Fitting an antibody to a lysine- and arginine-rich surface

A site crowded with lysines and arginines poses a particular chemical problem: their tips are charged, but their stems are greasy, so a binder can meet them with acids, hydrogen bonds or nonpolar packing. Here the site belonged to a leucine-rich repeat domain-containing protein from Blautia obeum, and the binder was an antibody Fv. Every structure and outcome below was computed, and none rests on a binding measurement.

Target sequence: MSSVKVGRSVRLIGKQCFYGCKKLRTLNIQSPGLSQKYTGSNAFKGTPAKMKVYVPRKQAKNYKKLFLKRGMRKTVTFKGIR

Starting Fv: VH: QVQLQQSGAELARPGASVKLSCKASGYTDTFLVISWVKQRTGQGLEWIGENFIFINVVYHNEKFRGKATLTADKSSSTAYVQLSSLTSEDSAVYFCARLPEDGGSAYWGQGTLVTVSA VL: DVLMTQTPLSLPVSLGDQASISCRSSQSLLDTQGNNYLEWYLQKPGQSPKLLIYKASNRASGVPDRFSGSGSGTDFTLKISRVEAEDLGVYYCFQQLEESSTFGGGTKLEIK

Modelled complex:
Amino acid sequence: MSSVKVGRSVRLIGKQCFYGCKKLRTLNIQSPGLSQKYTGSNAFKGTPAKMKVYVPRKQAKNYKKLFLKRGMRKTVTFKGIR
Amino acid sequence: QVQLQQSGAELARPGASVKLSCKASGYTDTFLVISWVKQRTGQGLEWIGENFIFINVVYHNEKFRGKATLTADKSSSTAYVQLSSLTSEDSAVYFCARLPEDGGSAYWGQGTLVTVSA
Amino acid sequence: DVLMTQTPLSLPVSLGDQASISCRSSQSLLDTQGNNYLEWYLQKPGQSPKLLIYKASNRASGVPDRFSGSGSGTDFTLKISRVEAEDLGVYYCFQQLEESSTFGGGTKLEIK
């Protein structure tokens, strides 16, 4: 699976949800409602260094910090979109 | 407005099980998390866990693993806690609550008294 | 587990006094957005708890402005600027930063 969309109404990303998903190239986060409590431990651990992550513009700084805390590589391309 | 209606008082003997209910109404979205809280007479509040009613996810206090089992019936918007292998230590009031998420609102049930007596 | 320690356990006051209650957590309660996931509740005898403060410093709807919350990270304070009879009861702090949540042990506010 190389592309994943997280829809606008999603408020929970489970523990290890994308753990070890080495084929993941594009992550489109449409949800503005993600939080630290409901974004599980290691959710993004083992995802690729070369990944494109799209998030709502208002959330871009906050989601970058959150996703790094949940195992995402700091080398990914991270972009705020409308 | 959100209302949480809890089931009535329970009287049980040691070793039995009881199942308490908490029916939610008046909510407007499908992300509904119901917490369970224990309070023994004259003592403090203890968080048991919480249930994401519509997606069947439970976050649990490890102290209560094996003692308290959280379930839900999403068609009736009802959360449950089942207490197993009852002892006198389980005699308490059990609250359900919708605790604040991003907003500043919390809603509490009226509490259910469980009495474990030989 | 995040341990929550409240002091004092009992706080005798006269009506009109200022009251101050401390809550300390064993781990930081700051999330990645800089919000402290710390709440304060009041429970009167025979009643369900009532939310006073959320995210460390925001008053819940309908809570008088004599209640204020402050602090960040691991040290938090609830202040009541002028205690009224309706403020008597047990105060609890509560953290819900991660998957497991914890109440403090409680502080009883009572008449001297």

Numbering runs sequentially along each chain. Antibody residues are marked HC (heavy chain) or LC (light chain), and unmarked residues are the target's. The site comprised loop residues, including Arg11, Leu12, Lys15 and Ser35 through Tyr38, and helical residues from Asn62 to Arg70. Each variant was compared with the baseline, the best design up to that point.

The first variant was LC T32N, in CDR-L1, where the threonine made a backbone hydrogen bond to Gln36 and packed against Lys65, Leu66 and Lys69. The modelled interaction got much weaker, and no reliable pose emerged. Asparagine lacks threonine's methyl group and β-branch, which probably suited that nonpolar patch.

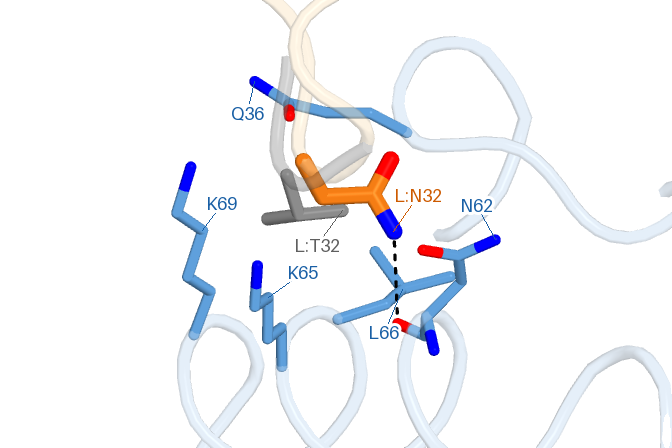
LC T32N beside Gln36, Lys65, Leu66 and Lys69, with the old side chain gray, the new one orange and target residues blue. Dashes in these pictures mark polar contacts in a single prediction; only those that persist from model to model count as bonds in the text.

HC E50N + LC T32Q removed a CDR-H2 salt bridge to Lys37 and replaced the same threonine. The result was a large predicted loss, with no dependable placement of the antibody. Either the missing charge or the longer polar side chain against the helix could have been responsible.

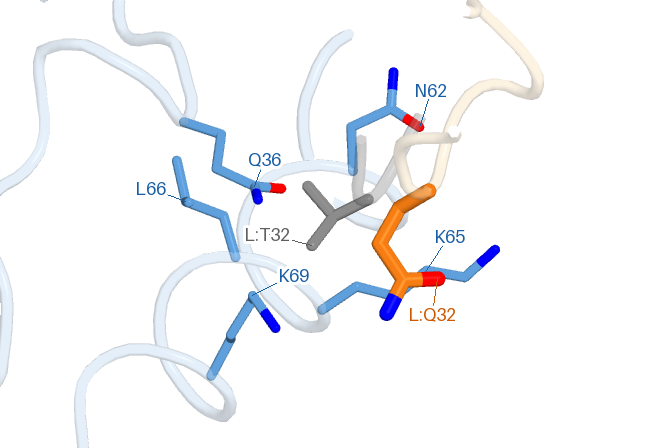
LC T32Q overlaid on the baseline pose, near Gln36, Lys65, Leu66 and Lys69.

HC S105F changed a CDR-H3 serine that had no stable contact with the target. It was predicted to be neutral, and the baseline stayed. The phenylalanine found no lasting partner either, so its extra surface apparently went unused.

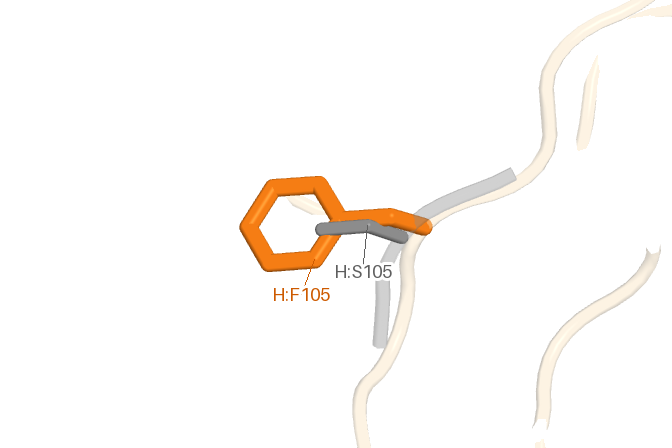
HC S105F, with no target residue near enough to be drawn.

In HC F31L + LC E99K, the CDR-H1 phenylalanine had rested on Arg11 and Tyr38, and the CDR-L3 glutamate had paired with Lys15. This was a far poorer predicted binder, with an uncertain pose. Placing lysine opposite lysine and losing a flat ring were both plausible causes.

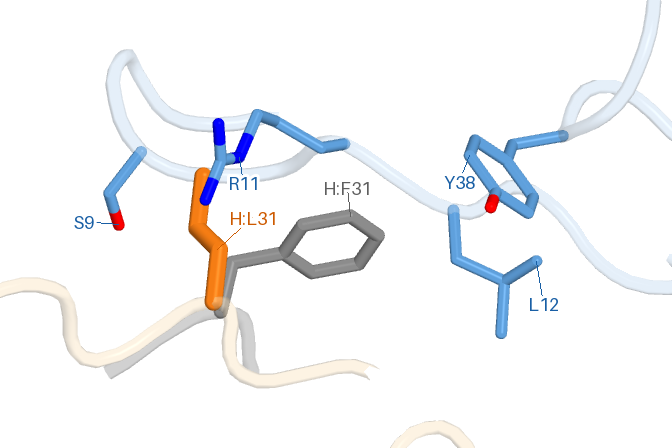
HC F31L overlaid on the baseline pose, near Arg11, Leu12 and Tyr38.

LC D31Y replaced a CDR-L1 aspartate that lay against Gln36. It was predicted to destabilize the complex severely, and the model gave no trustworthy arrangement. Tyrosine may have been too large, or the negative charge may have mattered near so many basic residues.

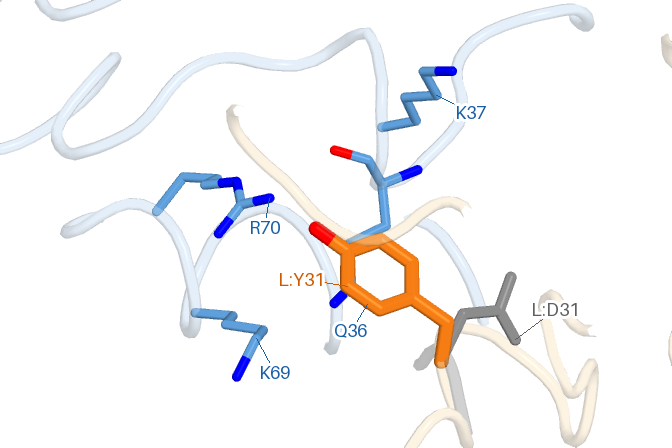
LC D31Y overlaid on the baseline pose, with Gln36, Lys37, Lys69 and Arg70.

HC F52D + HC Y59E + LC T32W + LC L97A altered both chains. HC Phe52 had packed on Leu12 and Tyr38, HC Tyr59 on Tyr38 and LC Thr32 on the helix, while LC Leu97 only grazed Gln36 and Lys37. The combination was predicted to be strongly deleterious and left the pose unresolved. Acids were probably poor replacements for two packing rings, and tryptophan may have crowded the helix.

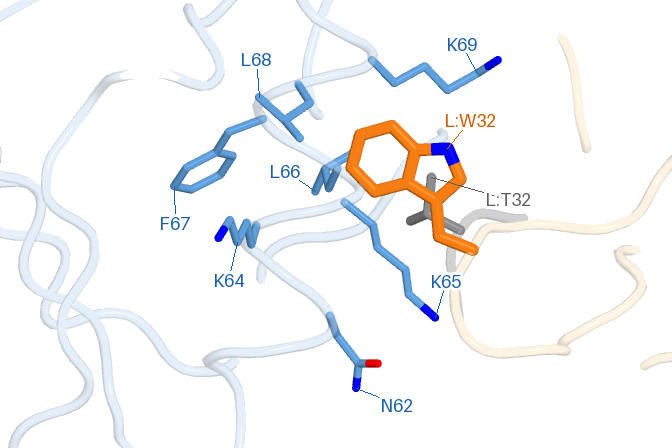
LC T32W overlaid on the baseline pose, beside Asn62, Lys65, Leu66 and Lys69.

HC E50D + HC Y59Q + LC D31Q + LC Q33S changed the residues contacting Lys37, Tyr38, Gln36 and Asn62, respectively. Predicted binding weakened sharply, and no convincing complex formed. Aspartate kept the charge at HC 50 but may have fallen short of Lys37, although any of the four mutations could have contributed.

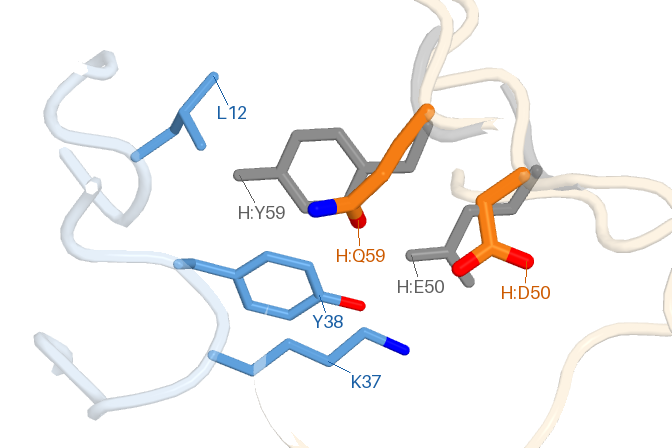
HC Y59Q and HC E50D overlaid on the baseline pose, with Leu12, Lys37 and Tyr38.

Next came HC Y59D + HC E101Y + LC L30Q + LC Q33R. HC Tyr59 had packed on Tyr38, HC Glu101 in CDR-H3 had formed a salt bridge with Arg11, and LC Gln33 had touched Asn62; LC Leu30 had no regular partner. The modelled interaction got stronger, and all four mutations entered the baseline.

HC Tyr101 now lay against Ser35, Lys37 and Tyr38 and hydrogen-bonded to the Lys37 backbone. HC Asp59 paired with Lys15, LC Arg33 still touched Asn62, and LC Gln30 made no lasting contact. Hydrogen bonds appeared from LC Thr32 to Asn62, the LC Glu98 backbone to Lys37 and LC Glu99 to the Ser41 backbone, while LC Gln96 lost its bond to Lys37. The new tyrosine, combining packing with a hydrogen bond, was an attractive explanation, but it was never tested alone.

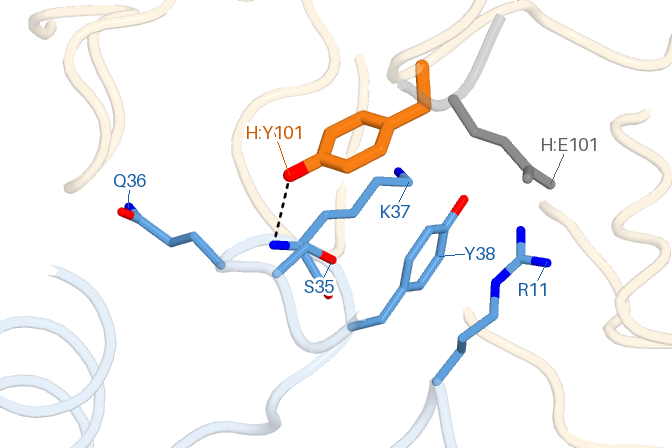
HC E101Y with Arg11, Ser35, Lys37 and Tyr38.

HC D29L + HC F52H + HC I55V + LC D31F involved a CDR-H1 salt bridge to Arg11, packing on Leu12 and Tyr38, a glancing contact with Leu12, and the contact with Gln36, in that order. A large predicted loss followed, without a credible pose. Removing two acids beside a basic surface may have been costly, and a ring at LC 31 had already fared badly.

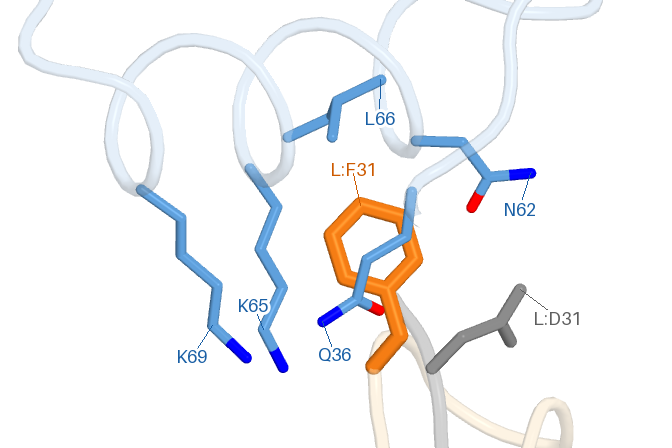
LC D31F near Gln36, Asn62, Lys65, Leu66 and Lys69.

HC V33I + HC Y101T + LC R33Q + LC N35T replaced a valine that brushed Tyr38, the recently added tyrosine, the arginine on Asn62 and an asparagine with no consistent contact. The variant was a much poorer predicted binder and could not be placed with confidence. Threonine probably could not span Ser35 to Tyr38 as the ring had, though the other mutations clouded that reading.

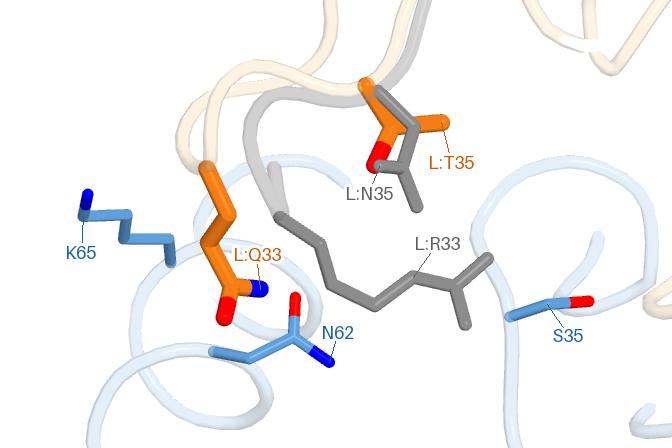
LC R33Q and LC N35T overlaid on the baseline pose, with Ser35, Asn62 and Lys65.

HC D29F + LC R33F + LC L97H + LC E98W put rings at four positions. The old residues had, respectively, paired with Arg11, touched Asn62, skimmed Gln36 and Lys37, and bonded to Gln36, Lys37 and Arg70. This was predicted to be highly deleterious, and the pose became unreliable. The added bulk presumably could not replace two salt bridges.

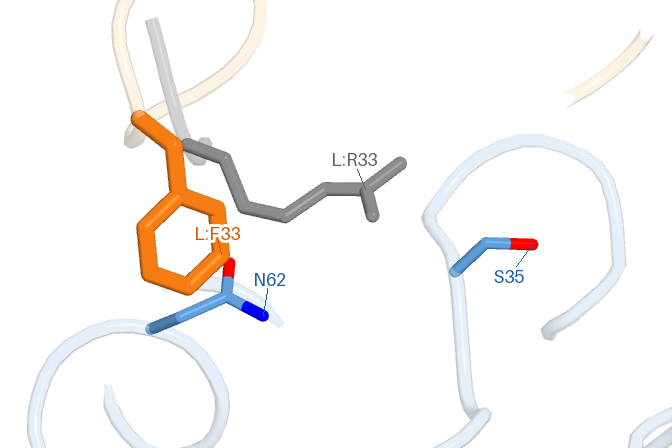
LC R33F overlaid on the baseline pose, near Ser35 and Asn62.

HC F52L + HC V58T changed two CDR-H2 residues: the phenylalanine on Leu12 and Tyr38, and a valine with no steady contact. The pair was predicted to stabilize the complex and was carried forward. HC Leu52 kept both packing partners, while HC Thr58 remained uninvolved. LC Gln96 exchanged packing on Lys37 for a hydrogen bond to it, and the LC Glu98–Lys37 and LC Glu99–Ser41 hydrogen bonds disappeared. Leucine may have fitted the hydrophobic patch more comfortably, but the contacts did not clearly explain the gain.

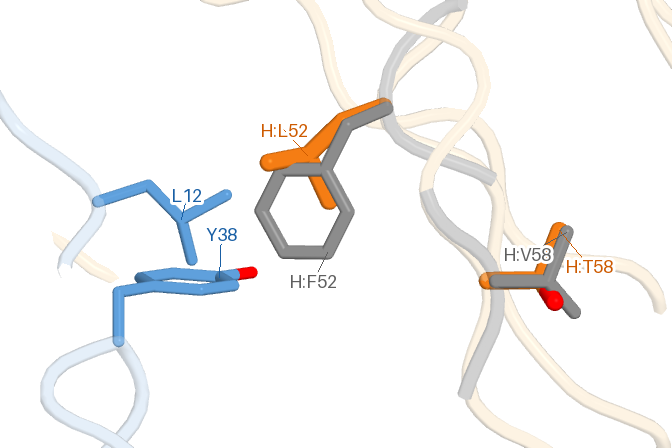
HC F52L and HC V58T, with Leu12 and Tyr38.

HC D29W + HC Y101W + LC D31S + LC E98S replaced the salt-bridge partners of Arg11 and Arg70, the tyrosine on Ser35, Lys37 and Tyr38, and the aspartate against Gln36. The modelled interaction got far weaker, with no well-defined pose. Three acids vanished at once, a likely liability on this surface, so the variant said little about tryptophan at HC 101.

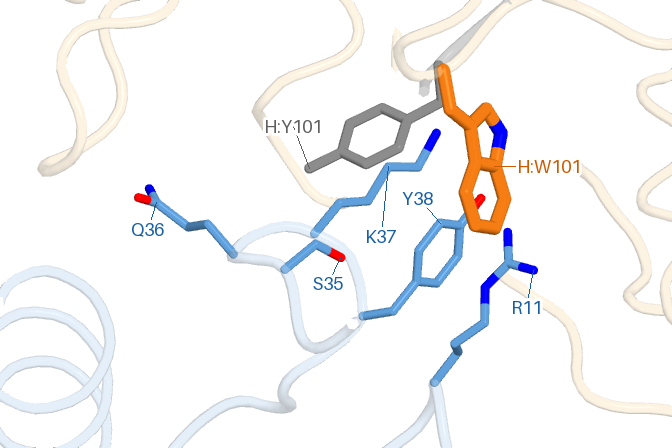
HC Y101W overlaid on the baseline pose, with Arg11, Ser35, Lys37 and Tyr38.

HC F31Q replaced only the phenylalanine resting on Arg11 and Tyr38. It brought a large predicted loss, and the model no longer settled on a pose. An aromatic face can pack against both a guanidinium group and another ring, which a flexible amide probably could not match. The earlier leucine variant was consistent with this.

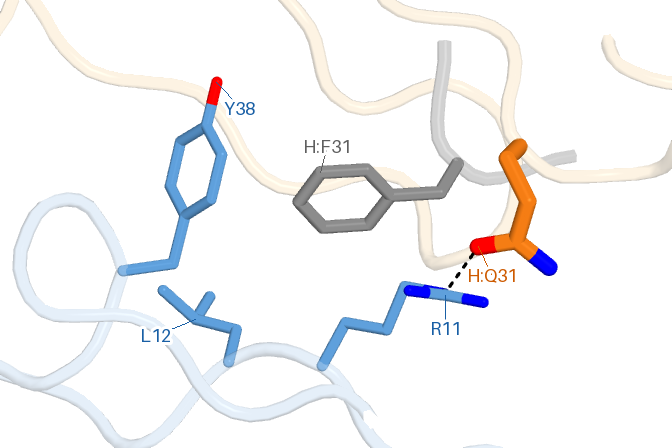
HC F31Q beside Arg11, Leu12 and Tyr38.

HC D59Y exchanged the aspartate paired with Lys15 for the original tyrosine. The reversion was predicted to be beneficial and became the baseline. The ring again packed on Tyr38, apparently worth more than an exposed salt bridge to a lysine that LC Glu99 already engaged. The earlier four-mutation gain may therefore have come despite HC Y59D.

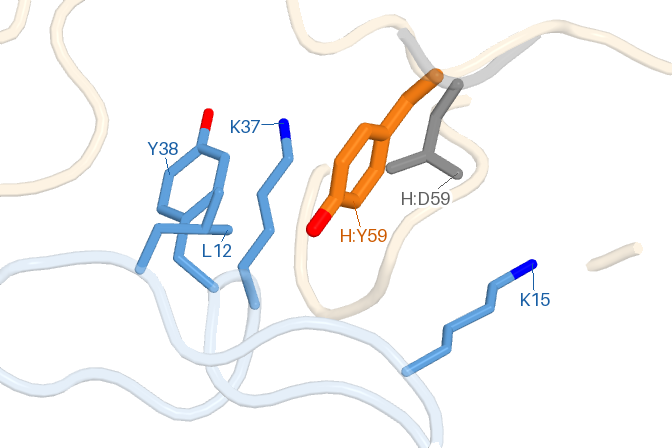
HC D59Y with Leu12, Lys15, Lys37 and Tyr38.

That design was the best overall, and a far better predicted binder than the start, with a confidently modelled interface. It carried HC F52L + HC V58T + HC E101Y + LC L30Q + LC Q33R.

Final Fv: VH: QVQLQQSGAELARPGASVKLSCKASGYTDTFLVISWVKQRTGQGLEWIGENLIFINVTYHNEKFRGKATLTADKSSSTAYVQLSSLTSEDSAVYFCARLPYDGGSAYWGQGTLVTVSA VL: DVLMTQTPLSLPVSLGDQASISCRSSQSLQDTRGNNYLEWYLQKPGQSPKLLIYKASNRASGVPDRFSGSGSGTDFTLKISRVEAEDLGVYYCFQQLEESSTFGGGTKLEIK

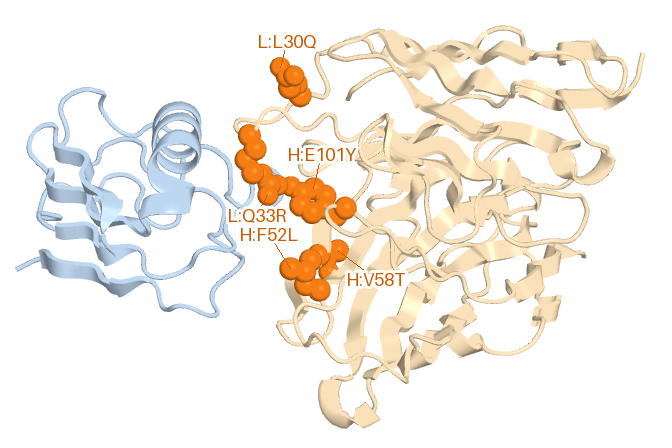
The final complex, with the target pale blue, the binder pale orange and side chains that differ from the start as orange spheres.

The predictions favored a nonpolar cluster around Leu12 and Tyr38: phenylalanine at HC 31, leucine at HC 52, and tyrosines at HC 59 and HC 101, with HC Ile55 and HC Val57 also covering Leu12. Single mutations supported HC Phe31 and HC Tyr59 directly, and likewise the small LC Asp31 and LC Thr32 against Gln36 and the helix. Around these, the best model kept HC Asp29 on Arg11, HC Glu50 on Lys37, LC Glu98 on Arg70 and LC Glu99 on Lys15, although those acids were only ever changed alongside other residues. LC Gln96 added a hydrogen bond to Lys37, and LC Arg33 packed on Asn62.

The predictions argued against bulk at LC 31, amides at LC 32, polar replacements for the rings on Tyr38, and stripping away several acids together. Even on this basic surface, they preferred a well-placed ring at HC 59 to one more salt bridge.